The target is an S24 family peptidase from Paraburkholderia; the sequence shown may be only one domain of it.

Target sequence: MTERYLSFPMPNNDMRPRIKAGEAVIYDTQGGAEPGDDVVIELVDGGFIVRELIARTDDGFRLKSYAPSAVGALPTARVAAVYPVVARARPAFMKEIEANQGVQS

Starting design, a 91-residue minibinder: SEFQRLFNLFIEAFLATMKAIDDYKKGLKSKAEVKAAFDELMKRQKEHLKEAEKLPLKDPRDLSAVAAAKELVIQVKEEAGDDLKALLDNH

Backbone model:
């Protein structure tokens, strides 16, 4: 268990235009996700996905992407954790930071 | 780590400032209360970025956290709008 708020760069455009690839996604590892929240979902296989939470169901989650616009179901057995997104930061500063610190993306 | 701790204090201050702005727009908080929250946010930003400068950051998660600290203050100012602009520019 680490700090409460974690950040990672959005890995794809599945949530575009809401969240663009490269944007910082800040999420609350101690918060409860509510319908309507964007969420970071940790899968039992170790993968992460970002979606909008539509509903919790008895046997899973109904989740929405935006590019393409789709609602799908994800069974509880596939999910290790669901965390609410609390902030998003635009990618322009990622390029500036990388240039200043000499880091390749 | 100290970097992650300072990032978390920054995020807490960010969320508190956004709430203070929302409360101000609803008549529940004063301009002075918004300024106090924003001053704390600026303090936490400086601490976090100063700590980041000490480290050879390479992990995309860490770079993302540094980028967030810079961008989210801009977003606070955008959310505050013209009514609060002079107050927040005068930190």

Nothing here has been tested at the bench: the structures are computed, and every effect on binding is a model's prediction.

Pro56 to Gly, in the loop before helix 3

Would you be so kind as to tell me whether the candidate with Pro56 to Gly binds the target more tightly or more loosely than the incumbent, which for now is the starting design?

Result: More tightly, by prediction, so Gly56 is carried forward. In the incumbent, the binder's Pro56 has no lasting contact with the target. Gly56 only grazes the target's Gln101. Further along, the binder's Gln75 gains a side-chain hydrogen bond to the backbone of the target's Arg90. Glycine is much smaller than proline, which may let the loop settle differently, but the contacts explain the gain only in part.

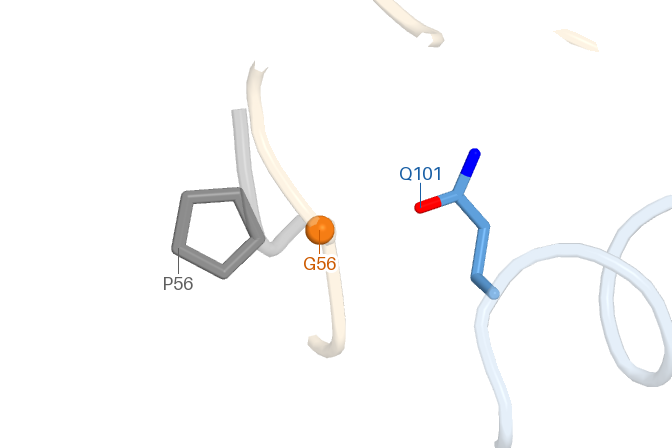
Pro56 to Gly in close-up, with the old side chain in gray, the new one in orange and the target's Gln101 in blue. Here and below, any dashes link polar atoms that lie close in one sampled model; the text follows the consensus of the predictions, so the two can differ.

Phe7 to Val with Ala68 to Leu, on helices 1 and 3

I hope you don't mind my asking, but do the swaps Phe7 to Val and Ala68 to Leu, made together, reduce how well the binder holds onto the target?

Result: Yes, the hold is predicted to be reduced, and by a large margin. The incumbent stays. Before the swaps, the binder's Phe7 sits against the target's Ser7, while the binder's Ala68 lightly meets Ala24, Ile26 and Ala89. The model can't place this candidate reliably on the target, so there are no new contacts to read. One swap shrinks a side chain and the other enlarges one, and either change of size could upset the fit. The pair can't say which matters more.

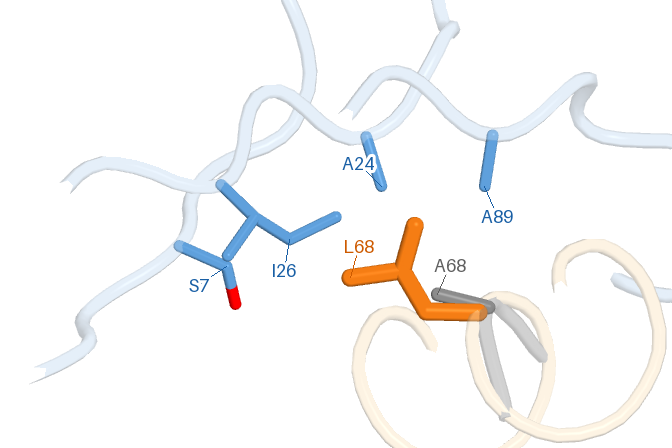
Ala68 to Leu, with the variant laid onto the earlier design's pose, near the target's Ser7, Ala24, Ile26 and Ala89.

Leu57 to Tyr, in the loop before helix 3

Assume Leu57 to Tyr were introduced. Is binding to the target predicted to drop?

Result: Yes, it is predicted to drop, and far. The incumbent stays. The backbone of the binder's Leu57 makes a hydrogen bond to the target's Gln101. With Tyr57 that bond is gone, and the new side chain lies against Ile97 instead. Nearby, the binder's Leu63 trades Gln101 for Met94 and Glu98, while Phe14 loses Ala87 and Arg61 loses Phe8. The larger aromatic side chain probably costs more in rearrangement than its new contact returns.

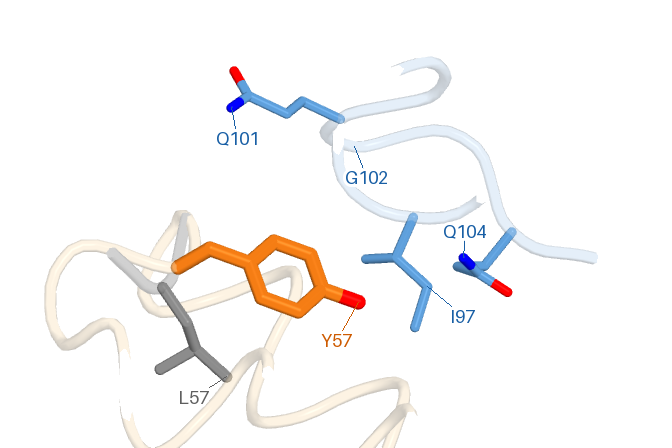
Leu57 to Tyr, near the target's Ile97, Gln101, Gly102 and Gln104.

Leu15 to Phe, on helix 1

Is it correct to say that the candidate with Leu15 to Phe outperforms the incumbent in binding the target?

Result: Incorrect; its predicted performance is on par, and the incumbent stays. Both Leu15 and Phe15 rest against the target's Tyr5 and Val86. Elsewhere the books look mixed. The binder's Pro60 gains Pro9, Leu63 gains Met94, and Ser64 gains a hydrogen bond to Ser7. Against that, Glu12 loses Tyr5, Phe14 loses Ala87, and Lys70 loses its salt bridge with Glu96. A greasy side chain seems to be what this spot needs, and an aromatic one appears to serve as well.

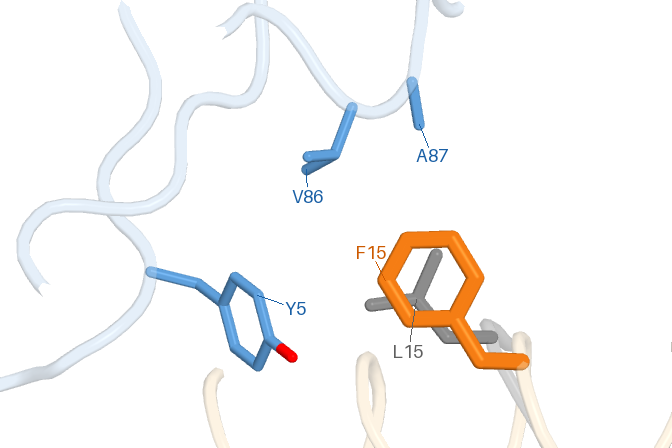
Leu15 to Phe, near the target's Tyr5, Val86 and Ala87.

Lys58 to Leu, in the loop before helix 3

How would binding to the target shift if the binder took on Lys58 to Leu?

Result: It would likely weaken, and the predicted loss is large. The incumbent stays. The side chain of the binder's Lys58 makes a hydrogen bond to the backbone of the target's Gln101. Leu58 finds no lasting partner on the target. The binder's Leu63 also loses touch with Gln101, and Gln75 loses both its packing against Arg90 and its hydrogen bond to that residue's backbone. A leucine side chain can't form hydrogen bonds, which is the likely root of the trouble.

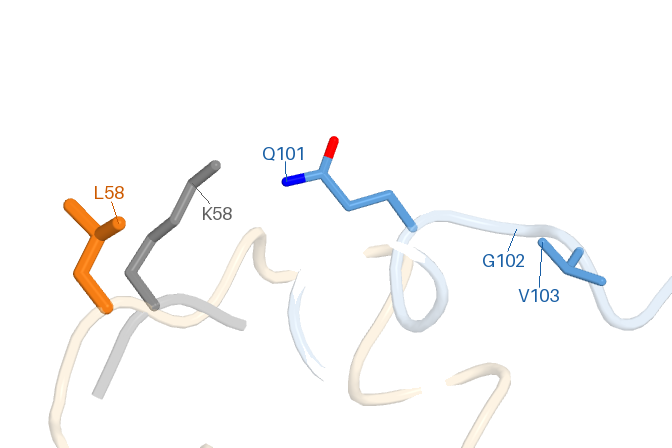
Lys58 to Leu, near the target's Gln101, Gly102 and Val103.

Gln4 to Met, on helix 1

Does Gln4 to Met improve binding, or is it a liability?

Result: Neither; it is predicted to be about neutral, and the incumbent stays. The binder's Gln4 sits against the target's Glu3. Met4 makes only light contact with Glu3, Tyr5 and Leu6. At the other end of the interface, Gln75 loses its packing and its hydrogen bond at Arg90, yet the prediction hardly moves. This position seems tolerant, perhaps because a polar and a greasy side chain of similar length can both lie along this stretch.

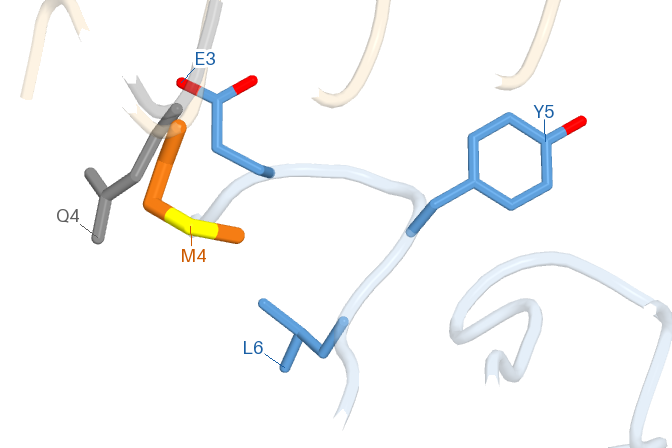
Gln4 to Met, near the target's Glu3, Tyr5 and Leu6.

Ser1 to Glu, in the loop at the start of the chain

Would you kindly tell me whether the candidate with Ser1 to Glu binds the target more tightly or more loosely than the incumbent does?

Result: More loosely, unfortunately, according to the model. The incumbent stays. The binder's Ser1 lightly brushes the target's Glu3, and Glu1 keeps no lasting contact. Glu1 and the target's Glu3 are both negatively charged, so repulsion is a reasonable guess at the cause. With so slight a contact to begin with, it remains a guess.

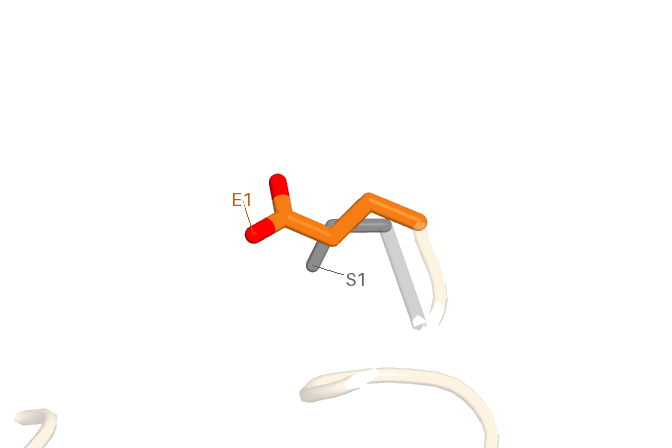
Ser1 to Glu, with no target residue close enough to be drawn.

Leu72 to Trp, on helix 3

If I may ask, does Leu72 to Trp reduce how well the binder holds onto the target?

Result: Yes, the hold is predicted to be much reduced, and the incumbent stays. The binder's Leu72 nestles against two small target residues, Ala87 and Ala89. With Trp72 the model finds no dependable placement for the binder, so the new side chain's contacts can't be described. Tryptophan is far bulkier than leucine, and the likeliest reading is that there is no room for it here.

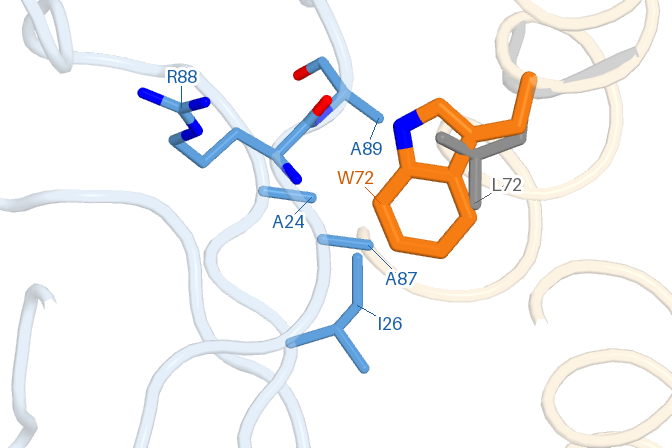
Leu72 to Trp, with the variant laid onto the earlier design's pose, near the target's Ala24, Ile26, Ala87, Arg88 and Ala89.

Glu71 to Lys, on helix 3

Assume Glu71 to Lys were introduced. Would binding to the target be expected to drop?

Result: Yes, a large drop is predicted, and the incumbent stays. The binder's Glu71 forms a salt bridge with the target's Arg90 and also rests against Ala89, Arg90 and Phe93. Lys71 keeps only Ala89. Some contacts appear elsewhere: Arg61 hydrogen-bonds to Tyr27, Ser64 hydrogen-bonds to Ser7, and Ala68 meets Ile26. Others go, as Glu12 loses Tyr5, Leu15 loses Val86 and Leu63 loses Ile97. The swap sets a positive charge facing Arg90, itself positive, which probably turns attraction into repulsion.

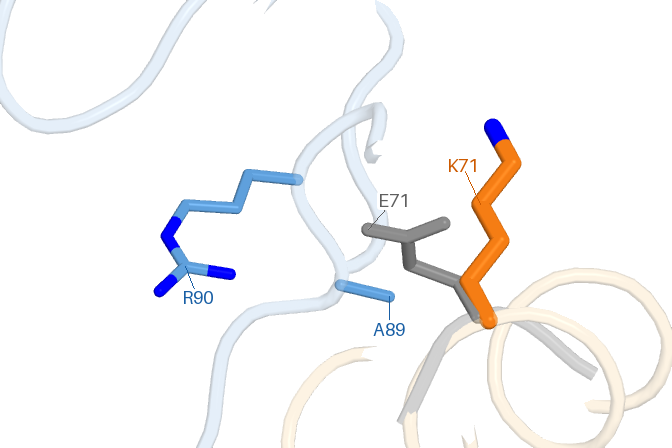
Glu71 to Lys, with the old binder laid onto the new pose, near the target's Ala89 and Arg90.

Ala67 to Glu with Lys70 to Phe, on helix 3

Is it correct to say that the candidate with both Ala67 to Glu and Lys70 to Phe outperforms the incumbent in binding the target?

Result: Incorrect; it is predicted to underperform badly, and the incumbent stays. The binder's Ala67 sits against the target's Phe93 and Met94. Lys70 lies along Phe93 and Ile97 and forms a salt bridge with Glu96. After the swaps, Glu67 merely skims Lys95 and Phe70 holds nothing for long. The binder's Leu63 loses Ile97 and Gln101, and Val66 loses Ile97. Phenylalanine has no charge to offer Glu96, which may be part of the cost, but the two swaps aren't separated.

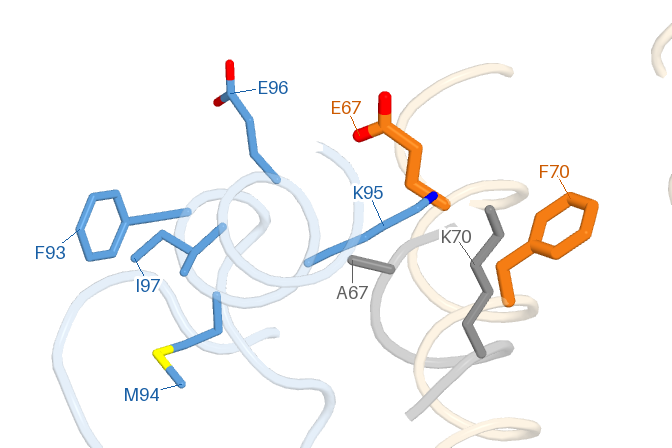
Ala67 to Glu and Lys70 to Phe, near the target's Phe93, Met94, Lys95, Glu96 and Ile97.

Leu15 to Ile with Leu57 to Met, on helix 1 and in the loop

How would binding to the target shift if the binder took on Leu15 to Ile and Leu57 to Met together?

Result: It would probably weaken a great deal, so the incumbent stays. Ile15 keeps the contacts Leu15 had, with the target's Tyr5 and Val86. Met57 does not fare as well: the backbone hydrogen bond from position 57 to Gln101 is lost. Contacts also vanish between the binder's Leu63 and Ile97, Val66 and Ile97, and Lys70 and Phe93. The contacts cast more suspicion on position 57 than on 15, though the pair can't prove it.

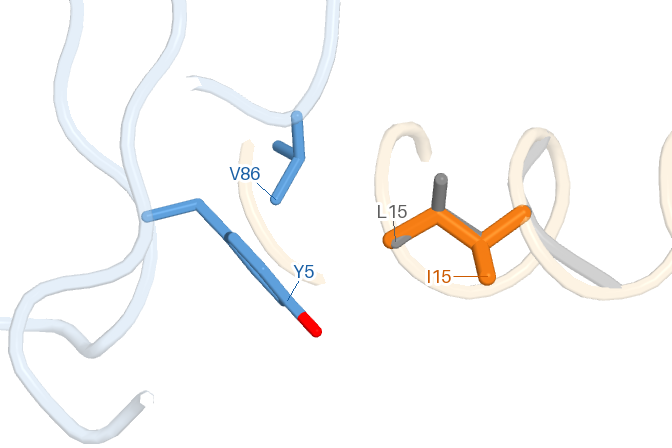
Leu15 to Ile, with the old binder laid onto the new pose, near the target's Tyr5 and Val86.

Ser64 to Thr with Val66 to Ala, on helix 3

Do Ser64 to Thr and Val66 to Ala, taken together, improve binding, or are they a liability?

Result: Neither; the prediction is about level, and the incumbent stays. The binder's Ser64 touches the target's Pro9. Thr64 does too, and reaches Ala24 as well. Val66 and Ala66 both rest against Ile97. The binder's Leu57 gains packing against Gln101, while Gln75 again loses its contacts with Arg90. Both swaps are modest in size and keep the original partners, which fits the level result, although two opposing effects could also cancel.

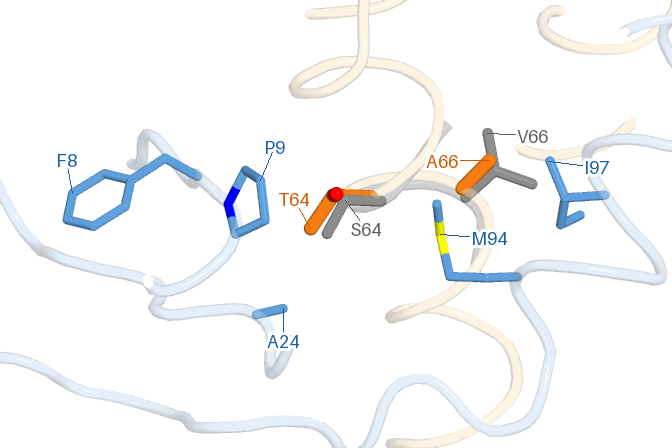
Ser64 to Thr and Val66 to Ala, near the target's Phe8, Pro9, Ala24, Met94 and Ile97.

Gln4 to Lys with Ala67 to Leu, on helices 1 and 3

Could you tell me whether the candidate with Gln4 to Lys and Ala67 to Leu binds the target more tightly or more loosely than the incumbent does?

Result: Much more loosely, the model expects, and the incumbent stays. Lys4 still sits against the target's Glu3, as Gln4 did. The change shows at position 67, where Ala67 had met Phe93 and Met94 and Leu67 holds neither. The binder's Leu63 loses Ile97 and Gln101, and Val66 loses Ile97. Leucine is larger than alanine and may push the helix off this patch, but the lysine's share in the loss is unknown.

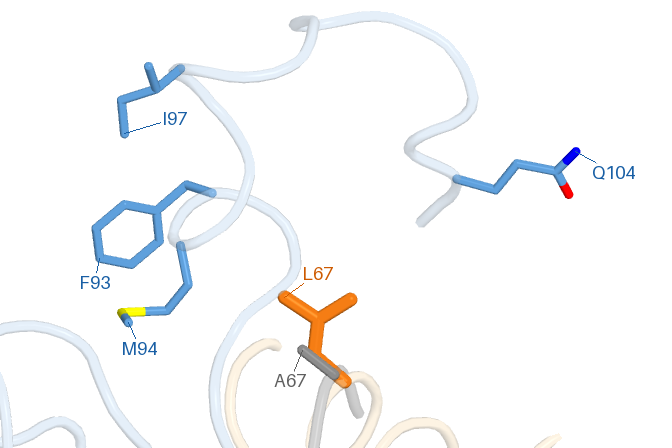
Ala67 to Leu, near the target's Phe93, Met94, Ile97 and Gln104.

Gln4 to Asn with Leu57 to Asn, on helix 1 and in the loop

Forgive the question, but do Gln4 to Asn and Leu57 to Asn together reduce how well the binder holds onto the target?

Result: Yes, the predicted hold is greatly reduced, and the incumbent stays. Asn4 keeps its place against the target's Glu3. Asn57 has no lasting contact, and the backbone hydrogen bond to Gln101 is missing once more. The binder's Leu63 also loses Gln101, Val66 loses Ile97, and Glu71 loses Phe93. The lost backbone bond is the likelier culprit, though both swaps were present.

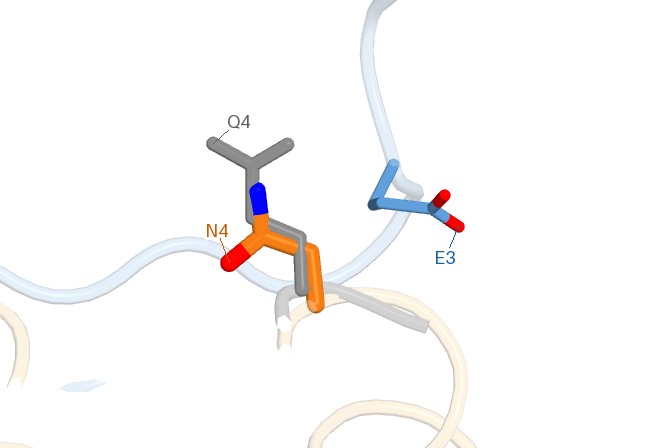
Gln4 to Asn, near the target's Glu3.

Ala67 to Val with Lys70 to Pro, on helix 3

Assume Ala67 to Val and Lys70 to Pro were introduced together. Is binding to the target predicted to drop?

Result: Yes, it is predicted to drop, and the incumbent stays. Val67 doesn't keep Ala67's contacts with the target's Phe93 and Met94. Pro70 keeps none of Lys70's, so Phe93, Ile97 and the salt bridge with Glu96 all go. The binder's Leu63 loses Ile97 and Gln101, and Val66 loses Ile97. Proline carries no charge to pair with Glu96, a probable part of the cost, but the blame can't be divided between the two swaps.

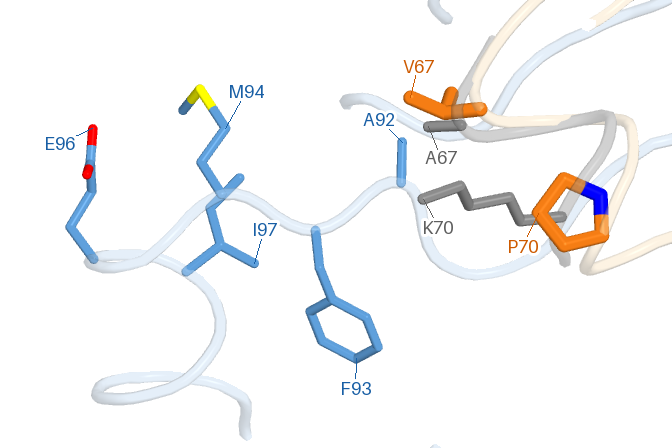
Ala67 to Val and Lys70 to Pro, near the target's Ala92, Phe93, Met94, Glu96 and Ile97.

Phe14 to Tyr with Ala16 to Lys, on helix 1

Is it correct to say that the candidate with Phe14 to Tyr and Ala16 to Lys outperforms the incumbent in binding the target?

Result: Correct; it is predicted to outperform the incumbent, and both swaps are carried forward. Tyr14 rests against the target's Ala87 just as Phe14 did. Neither Ala16 nor Lys16 has a lasting contact with the target. The contacts therefore don't explain the gain, and the credit can't be assigned to either swap. What can be said is that position 14 keeps an aromatic ring, and that a charged side chain at 16 does no evident harm.

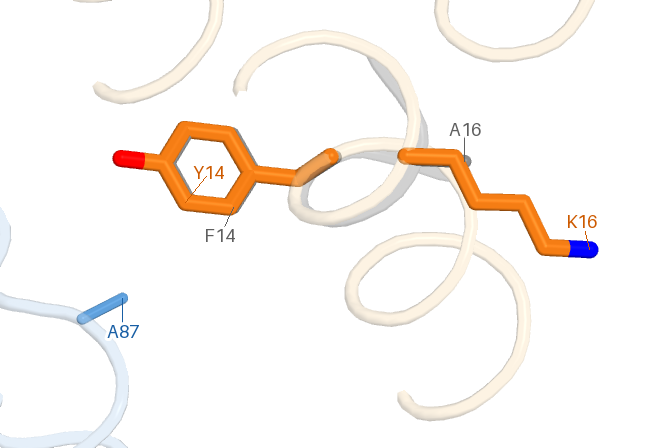
Phe14 to Tyr and Ala16 to Lys, near the target's Ala87.

Arg61 to Glu, on helix 3

How would binding to the target shift if the binder took on Arg61 to Glu?

Result: It would likely weaken, and by a lot. The incumbent stays. The binder's Arg61 lies against the target's Phe8, and Glu61 finds no lasting partner. The whole pose shifts. The binder's Glu71 gains a salt bridge with Lys95, but Phe7 loses Ser7, and the hydrogen bonds from Leu57 and Lys58 to Gln101 both disappear. Glutamate is shorter than arginine and opposite in charge, so it probably can't take over arginine's role.

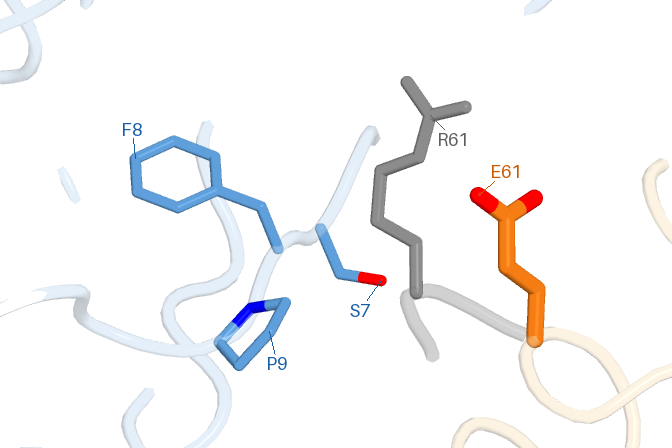
Arg61 to Glu, near the target's Ser7, Phe8 and Pro9.

Phe7 to Met with Lys70 to Asn, on helices 1 and 3

Do Phe7 to Met and Lys70 to Asn improve binding, or are they a liability?

Result: They are a liability, and a large one by prediction. The incumbent stays. Met7 loses Phe7's contact with the target's Ser7. Asn70 loses Phe93, Ile97 and the salt bridge with Glu96. The pose shifts here too: the binder's Lys58 loses its hydrogen bond to the backbone of Gln101, Arg61 loses Phe8, and Leu63 loses Val103. Asparagine is polar but uncharged, so it can't replace the salt bridge. How much the change at position 7 adds is unclear.

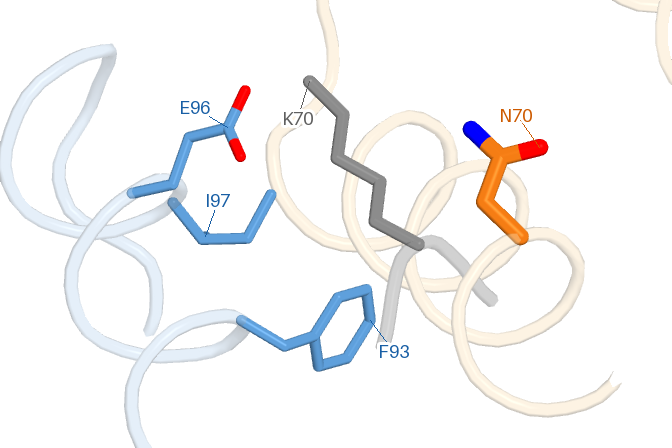
Lys70 to Asn, near the target's Phe93, Glu96 and Ile97.

Ala68 to Asn, on helix 3

Would you be so kind as to say whether the candidate with Ala68 to Asn binds the target more tightly or more loosely than the incumbent does?

Result: Far more loosely, the model predicts, so the incumbent stays. The binder's Ala68 lightly meets the target's Ala24 and Ala89. Asn68 presses against Ala89, and contacts on helix 1 are reshuffled. Gln4 gains a hydrogen bond to the backbone of Tyr5, Phe7 exchanges Ser7 for Tyr5, and Asn8 gives up Glu3 and the backbone of Arg4 for the backbone of Thr2. Asparagine is larger and more polar than alanine, which probably suits this tight, greasy spot poorly.

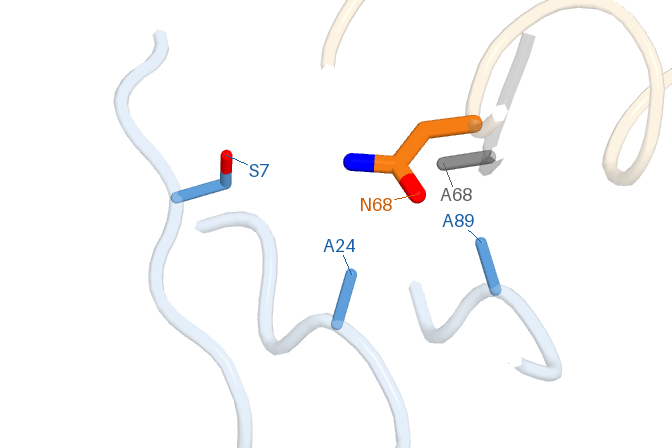
Ala68 to Asn, near the target's Ser7, Ala24 and Ala89.

The overall best is the last incumbent, which carries Gly56, Tyr14 and Lys16. It is predicted to bind far better than the starting design.

Final design: SEFQRLFNLFIEAYLKTMKAIDDYKKGLKSKAEVKAAFDELMKRQKEHLKEAEKLGLKDPRDLSAVAAAKELVIQVKEEAGDDLKALLDNH

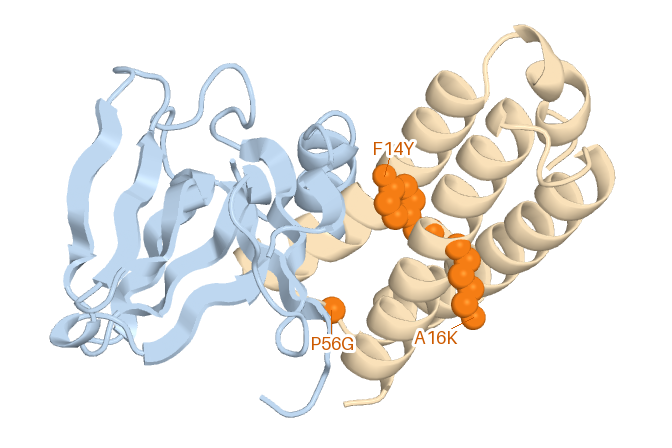
The whole final complex, with the target in pale blue, the binder in pale orange and the side chains that differ from the start as orange spheres.

What this target wants from a binder

The predictions favor protecting the binder's loop at 57 and 58, which holds the target's Gln101. Every swap tried at 57 lost the backbone hydrogen bond and fared far worse, though only tyrosine was tried alone. At 58, keep a side chain that can hydrogen-bond, as lysine does.

On helix 3, charges should answer the target's own: a negative residue at 71 for Arg90 and, less certainly, a positive one at 70 for Glu96, since every swap at 70 came with a partner. Arginine at 61 looks worth keeping beside Phe8. Where the helix lies close, keep side chains small at 68 and no bulkier than leucine at 72. Alanine at 67 also looks best left alone, though it was never tested by itself.

Helix 1 wants greasy side chains at 15, where leucine and phenylalanine score alike, and an aromatic at 14. Phenylalanine at 7 is probably worth keeping, on paired evidence only. Position 4 is forgiving, at least toward methionine, and an added negative charge at position 1 is best avoided.

Finally, new contacts elsewhere seldom make up for a lost anchor, and two of the helpful changes, at 16 and 56, sit where the binder hardly touches the target at all.